User: The target is the S1 motif domain of the ribonuclease E/G-like protein from Porphyra purpurea.

Target sequence: SDIYLGTVDKIFSGINAAFVDLGKNEYSGFIHISDTGPLKKKYYINNITNILTIRQKILVQIIKEPTLNKGPRLTANITLSGR

Starting nanobody: QVQLVESGGALVQPGGSLRLSCAASGFTEYIQEVRWYRQAPGKEREWVAAIDLIKGPTTYEDSVKGRFTISRDDARNTVYLQMNSLKPEDTAVYYCAAKVLDFDYEGYDFEMIDHWGQGTQVTVSS

This is the structural model for those sequences.
């Protein structure tokens, strides 16, 4: 799975999620607060707006690939394959 | 749920101008992109123009570039297509479509779902 340095494009505070621009022309990726563990200062933070800001650069990895009707799902919990 | 209503279609003479509107209602905060399409009788629907409501860029199909301008009014939740220097080949039903974020309640999954308007007829007299 590819690792990206993404840019936060939009924050959806009502659902604790954000769109992240991956530098590809067709997709922004989606990250939910549950996948922002490494970006939290404390594990009690429950609001995405206290973790991410618009235009912030974050390191993310695709955990669900895009399909015809779905954009990619992202995580900040980077996993390197031990292959 | 998002709904889209097109308006502004009319009969115009060649060289004329017309502004189409695509008014959005419902959960409009989740709209990521609005696109205009057109379909002439007996032809396949073709893409005309798009605006990225998150990042801002507009794009155009080559045959309309320089003549058509897509714009937005966020206060009215409306996207416009300004059509100048109209030609008989621009005659078509014009549709707006929105790419909308839709969540799968069960697992934080999401889809980008196209929502379509009903269309508005533009006729450029020959």

Expert: All structures and changes in binding described here are computed predictions, not measurements.

User: With each chain numbered sequentially, what does E29R+I54M+D109P do to the nanobody?

Expert: It is predicted to weaken binding, so the start remains the parent sequence. In the parent, the binder's E29 backbone hydrogen-bonds to target K10, I54 rests against target D9 and K10, and D109 forms salt bridges with target K64 and K70. The variant cannot be placed reliably. Losing the acid beside those lysines may hurt, but the replacements are not separated.

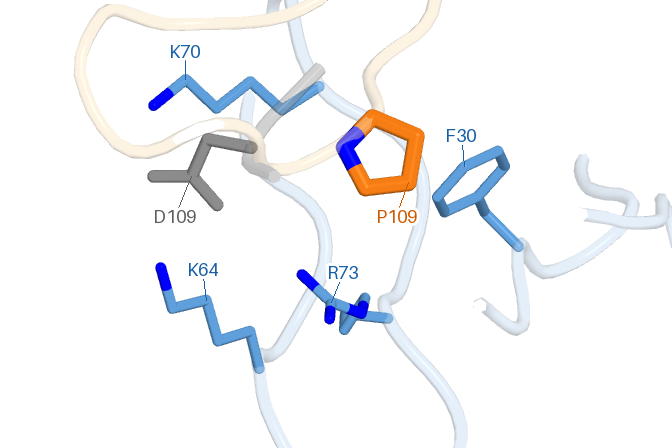
D109P laid onto the parent's pose, with the old side chain gray, the new one orange and target F30, K64, K70 and R73 blue. Dashes in these pictures mark polar contacts in a single prediction; the text goes by what most predictions agree on, which may be fewer bonds.

User: What about Q32L+Y108F+F110R?

Expert: Predicted binding is about the same, and the parent sequence stays. The pose shifts. Binder L32 reaches target F12 as well as F19, while F108 leaves target H32 for F19, G29, F30 and G71. Binder R110 moves to target Y27, T67, N69 and K70. The ring at 108 seems to take over the surface that F110 covered, which may offset that loss.

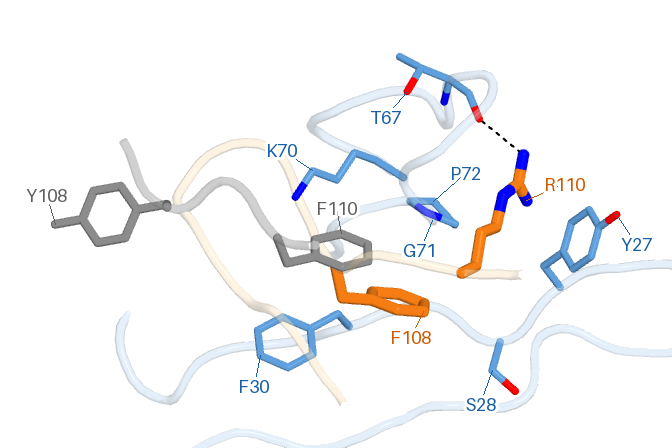
F110R+Y108F near target Y27, F30, K70 and G71, with the old binder laid onto the new pose.

User: How does Y108L+F110Y+M112L fare?

Expert: Predicted binding is stronger, and this becomes the parent sequence. In CDR3, L108 preserves the contact with target H32 and the backbone hydrogen bond to R73. Binder Y110 still covers target F30, adds F19 and K70, and hydrogen-bonds to K70 and the G71 backbone. Binder L112 leans on target N69 in place of a backbone hydrogen bond. Tyrosine's ring and hydroxyl plausibly suit this partly aromatic, partly polar patch, though no replacement earns the credit alone.

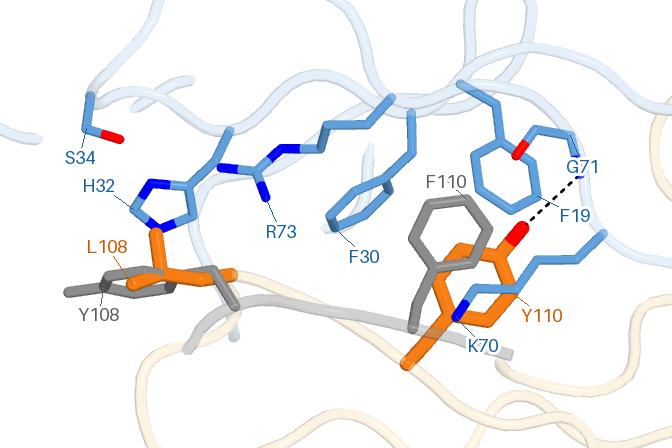
F110Y+Y108L among target F19, F30, H32, K70, G71 and R73.

User: What happens with L108G?

Expert: The predicted effect is strongly negative, so leucine stays. Glycine removes the side chain lying against target H32 and makes the loop more flexible. Either could matter, but there is no dependable model of this complex.

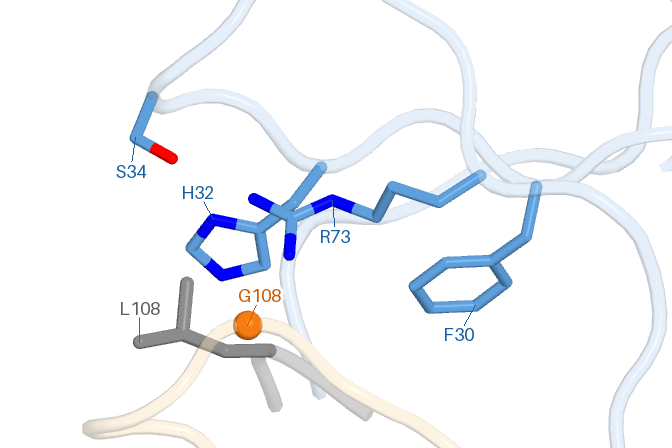
L108G beside target F30, H32, S34 and R73.

User: And K55F+K99A+Y110E?

Expert: This step is predicted to diminish binding greatly and is dropped. Its pose is uncertain. Phenylalanine cannot reproduce binder K55's salt bridge to target D21, and glutamate replaces the ring against target F19 and F30 with a charge. Binder K99 has no stable target contact to lose, making the other replacements the likelier causes.

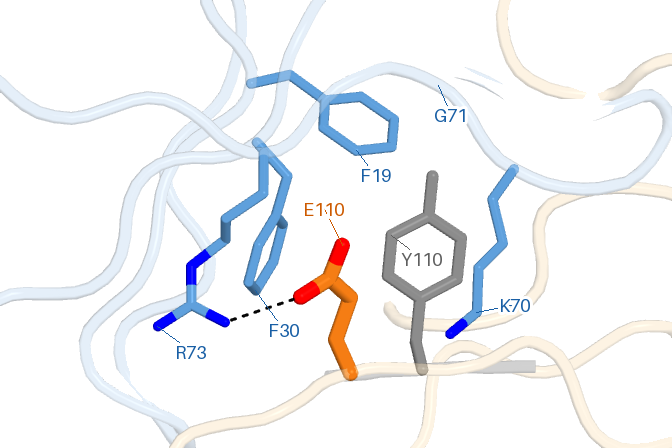
Y110E with target F19, F30, K70, G71 and R73.

User: What does K55H+L101I+L108P give?

Expert: Predicted binding is much weaker, and the parent sequence stands. No reliable pose emerges. Histidine may lose the charge pairing with target D21, isoleucine branches differently against target F12 and F19, and proline constrains the backbone near target H32 and R73. Any of these could contribute.

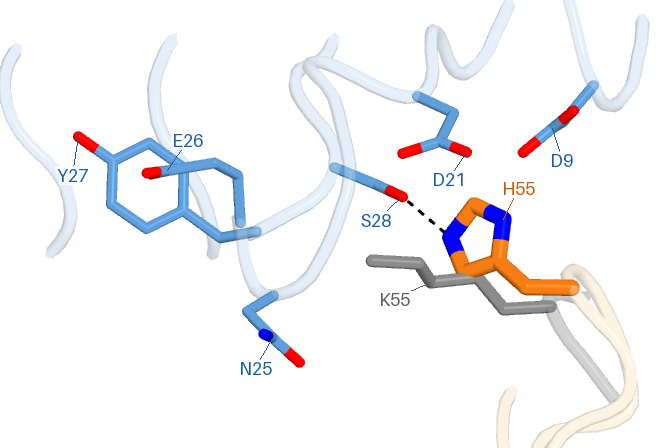
K55H near target D9, D21, E26 and S28.

User: What about E29D alone?

Expert: Predicted binding is essentially unchanged, so E29 stays. Either acid only grazes target K10 and F12, suggesting that side-chain length matters little at this CDR1 position.

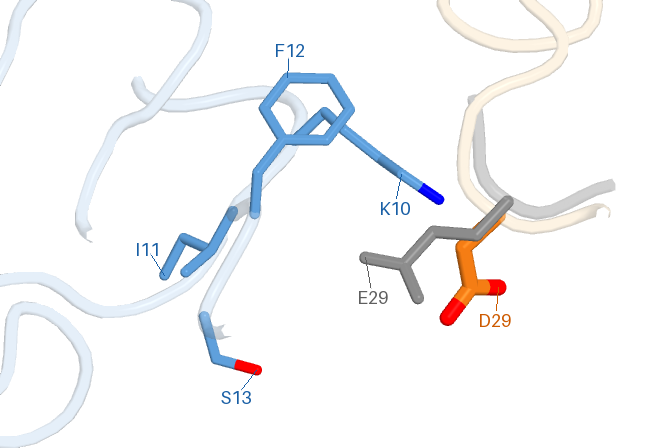
E29D beside target K10, I11, F12 and S13.

User: And the same shortening in CDR3, E111D?

Expert: The predicted effect is neutral, and it is not adopted. Both residues offer a negative charge near target K70 while making only marginal contact with it.

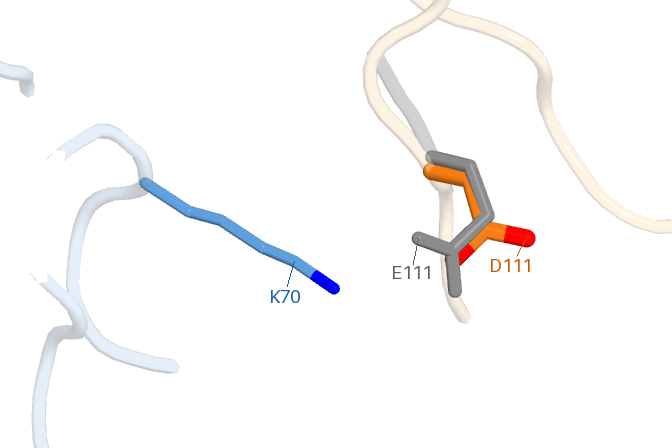
E111D next to target K70.

User: What does K55H do by itself?

Expert: It is predicted to weaken binding sharply, so lysine stays. In CDR2, K55 forms a salt bridge with target D21 and a hydrogen bond to the E26 backbone. Histidine still touches target D9 and D21 and hydrogen-bonds to D9 and S28, but the salt bridge disappears. A shorter, mostly neutral side chain apparently serves this acidic patch poorly, even when it finds other partners.

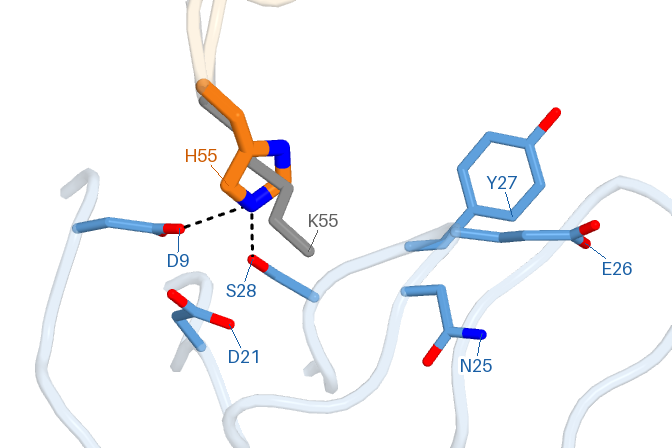
K55H among target D9, D21, E26, Y27 and S28.

User: How does Y30V+L101D+G107I turn out?

Expert: Predicted binding is far weaker, and the step is discarded. In the parent sequence, Y30 lies against target F12, L101 covers target F12 and F19, and G107 skims target I15, A17, F30 and H32. The variant has no trustworthy placement, but shrinking one side chain and charging another probably spoils coverage of those phenylalanines. Isoleucine might also crowd the loop.

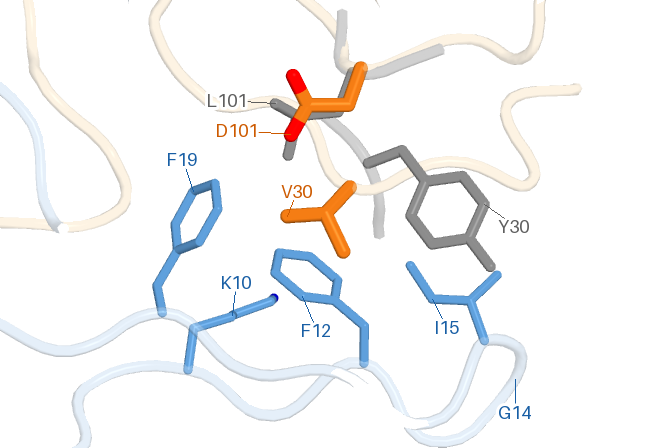
Y30V+L101D laid onto the parent's pose near target F12, I15 and F19.

User: What about Y110R?

Expert: The predicted effect is large and negative, so tyrosine remains. Arginine removes the ring against target F19, F30 and K70, and the binder finds no convincing pose. Arginine is tolerated in the earlier Q32L+Y108F+F110R, perhaps because F108 fills the vacated surface there, which L108 may be unable to do.

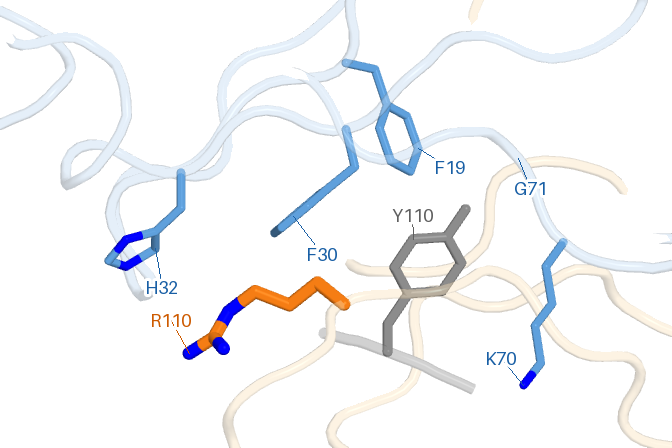
Y110R with target F19, F30, H32, K70 and G71.

User: What comes of I54L+K55R+L101M?

Expert: Predicted binding is weaker, leaving the parent sequence in place. Binder L54 keeps target F19 and adds K10, R55 retains the salt bridge to target D21, and M101 still covers target F12 and F19. Elsewhere, binder F103 loses target F12, and E106 loses its backbone hydrogen bond to target H32. The main contacts survive, so they do not clearly explain the decline.

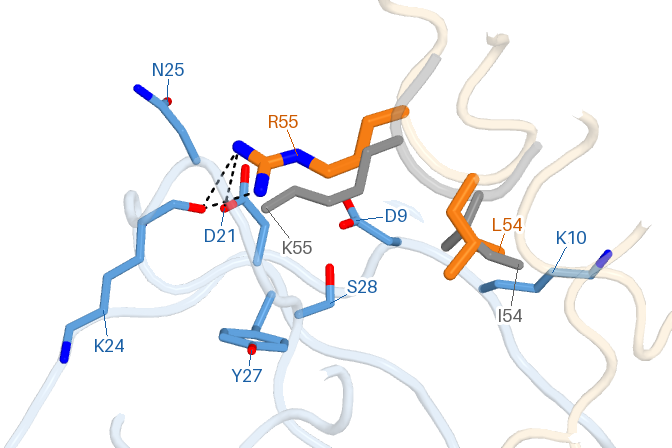
K55R+I54L near target D9, K10, D21 and S28.

User: How about E29D+Q32L+I113P?

Expert: Predicted binding holds about level, and nothing is carried forward. Binder L32 settles against target F12 and F19, where glutamine only brushes F19 and Y27. Binder D29 stays peripheral, and position 113 makes no lasting contact. As the pose shifts, binder Y30 gains target I15 and L101 gains target F30, but Y110 loses its backbone hydrogen bond to target K70. Such gains and losses may cancel.

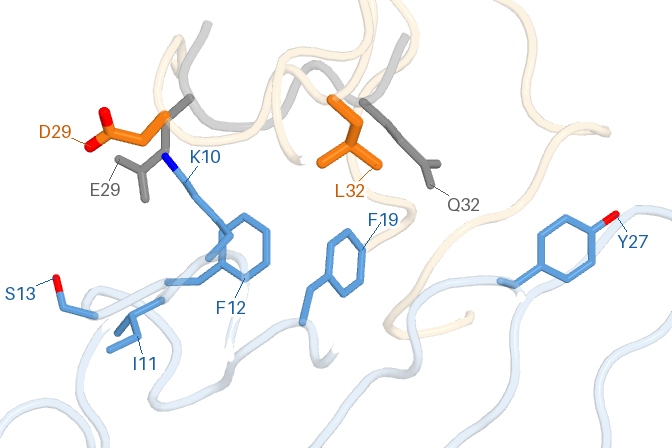
Q32L+E29D beside target K10, F12, F19 and Y27.

User: What does G107D do?

Expert: It is predicted to boost binding and joins the parent sequence. The aspartate makes only glancing contact with target R73. Around it, binder Y30 gains target I15, Q32 closes on target F19, and F103 trades target F12 for H32, while E106 loses its hydrogen bond to that histidine. The benefit may come from a reshaped CDR3 or loose attraction to R73, since no firm contact of D107 accounts for it.

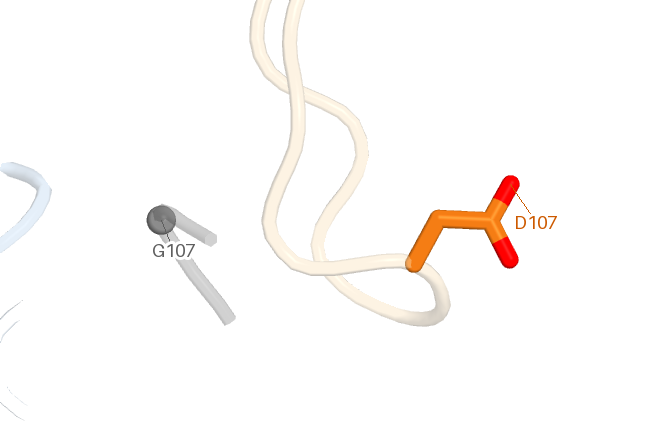
G107D, with the old binder laid onto the new pose.

User: With D107 present, what does L108G do?

Expert: Predicted binding is again much weaker, and leucine is retained. This time a pose is available: glycine keeps the backbone hydrogen bond to target R73 but loses the contact with H32. That suggests the side chain at 108 matters beyond what its backbone provides.

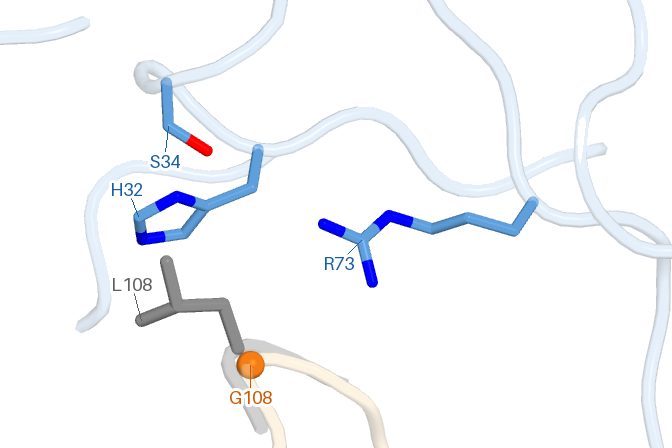
L108G next to target H32, S34 and R73.

User: What about E29D+Q32L+L112H?

Expert: The predicted effect is positive, making this the parent sequence. Binder L32 spans target F12 and F19, whereas glutamine meets only F19. Binder H112 lies against target K70, replacing leucine's faint touch on N69, and D29 stays at the margin. A nonpolar side chain against the phenylalanines is a plausible gain, but Q32L also appears in neutral steps, so the credit belongs to the combination.

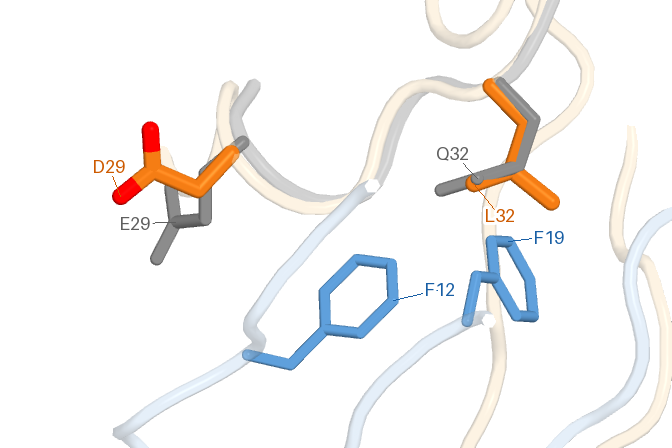
Q32L+E29D with target F12 and F19.

User: And K55Y+L101V+F103M?

Expert: This is predicted to diminish binding severely and is set aside. The complex cannot be modelled with confidence. Tyrosine lacks the charge for binder K55's salt bridges to target D9 and D21, valine has less reach toward target F12 and F19, and methionine removes the ring against target I15, F30 and H32. Their separate costs are unknown.

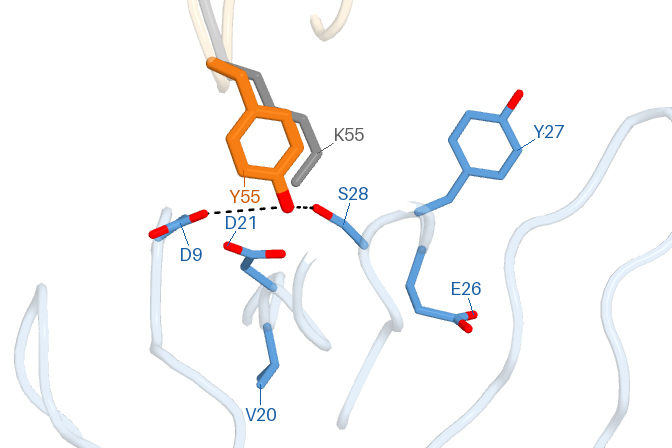
K55Y among target D9, D21, E26 and S28.

User: What does D102Y+E111D+H112L change?

Expert: Predicted binding stays much the same, as does the choice of parent sequence. Binder position 102 has no steady partner either way. Binder D111 gives up glutamate's salt bridge to target K70, while L112 contacts that lysine as histidine does. Neither that salt bridge nor the histidine appears essential.

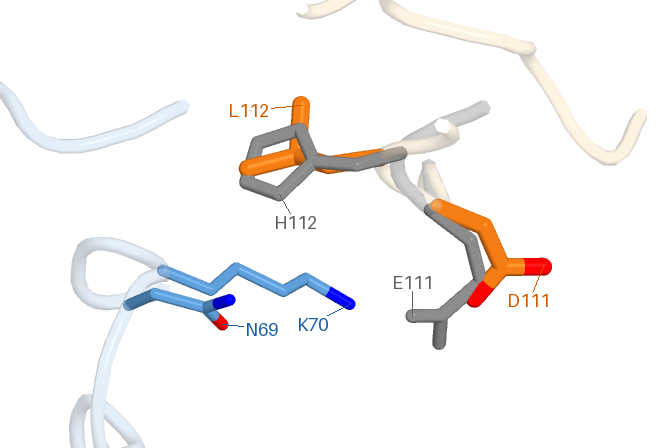
H112L+E111D beside target N69 and K70.

User: How does L101Y+L108Q+E111Y fare?

Expert: Predicted binding is far weaker, so the step is not kept. With no credible pose, the reasons are inferences. Tyrosine at 101 may be too bulky against target F12 and F19, glutamine makes the contact with target H32 more polar, and tyrosine at 111 cannot form a salt bridge with target K70.

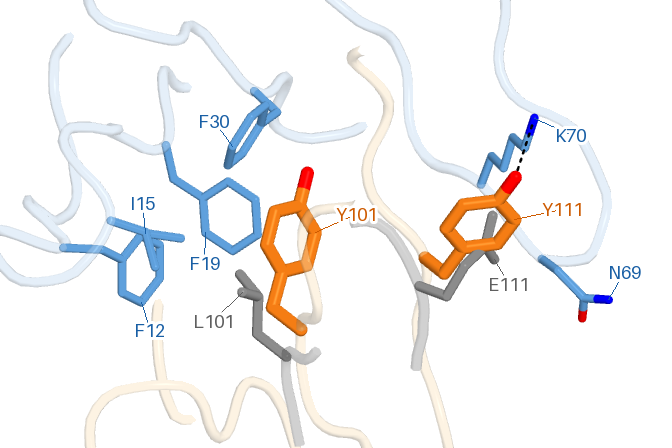
L101Y+E111Y near target F12, F19, N69 and K70.

User: Which design is best overall, and what does this target want from a binder?

Expert: The best carries E29D+Q32L+G107D+Y108L+F110Y+M112H. Its predicted binding is far stronger than the start's, and its interface is modelled with confidence.

Its sequence is: QVQLVESGGALVQPGGSLRLSCAASGFTDYILEVRWYRQAPGKEREWVAAIDLIKGPTTYEDSVKGRFTISRDDARNTVYLQMNSLKPEDTAVYYCAAKVLDFDYEDLDYEHIDHWGQGTQVTVSS

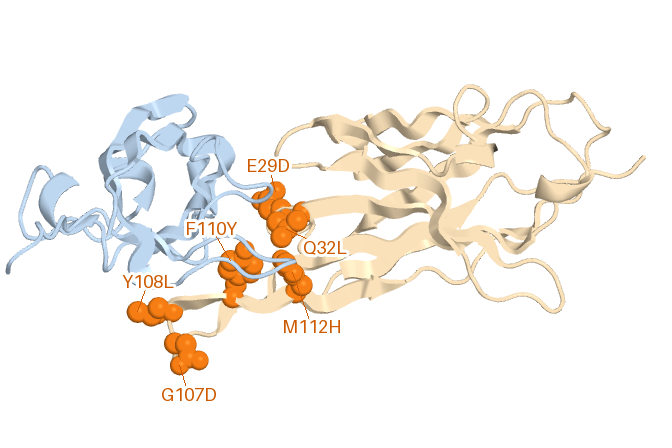
The whole final complex, with the target pale blue, the binder pale orange and side chains that differ from the start as orange spheres.

The predictions favor nonpolar and aromatic cover over target F12, I15, F19, F30 and H32, supplied by binder Y30, L32, I54, L101, F103, L108 and Y110. Around it they favor complementary charges, with binder K55 facing target D9 and D21, and binder D109 facing target K64 and K70.

Single replacements give the clearest support to lysine at 55, leucine at 108, tyrosine at 110 and aspartate over glycine at 107. The case for binder positions 30, 32, 54, 101, 103 and 109 rests on contacts and combined replacements, although every step that alters L101 is predicted to weaken binding. Positions 29 and 111 accept either acid, and 102, 112 and 113 appear tolerant.

The predictions argue against removing the positive charge at 55, stripping the side chain from 108, or putting a charged residue at 110 with no other ring to cover target F19 and F30.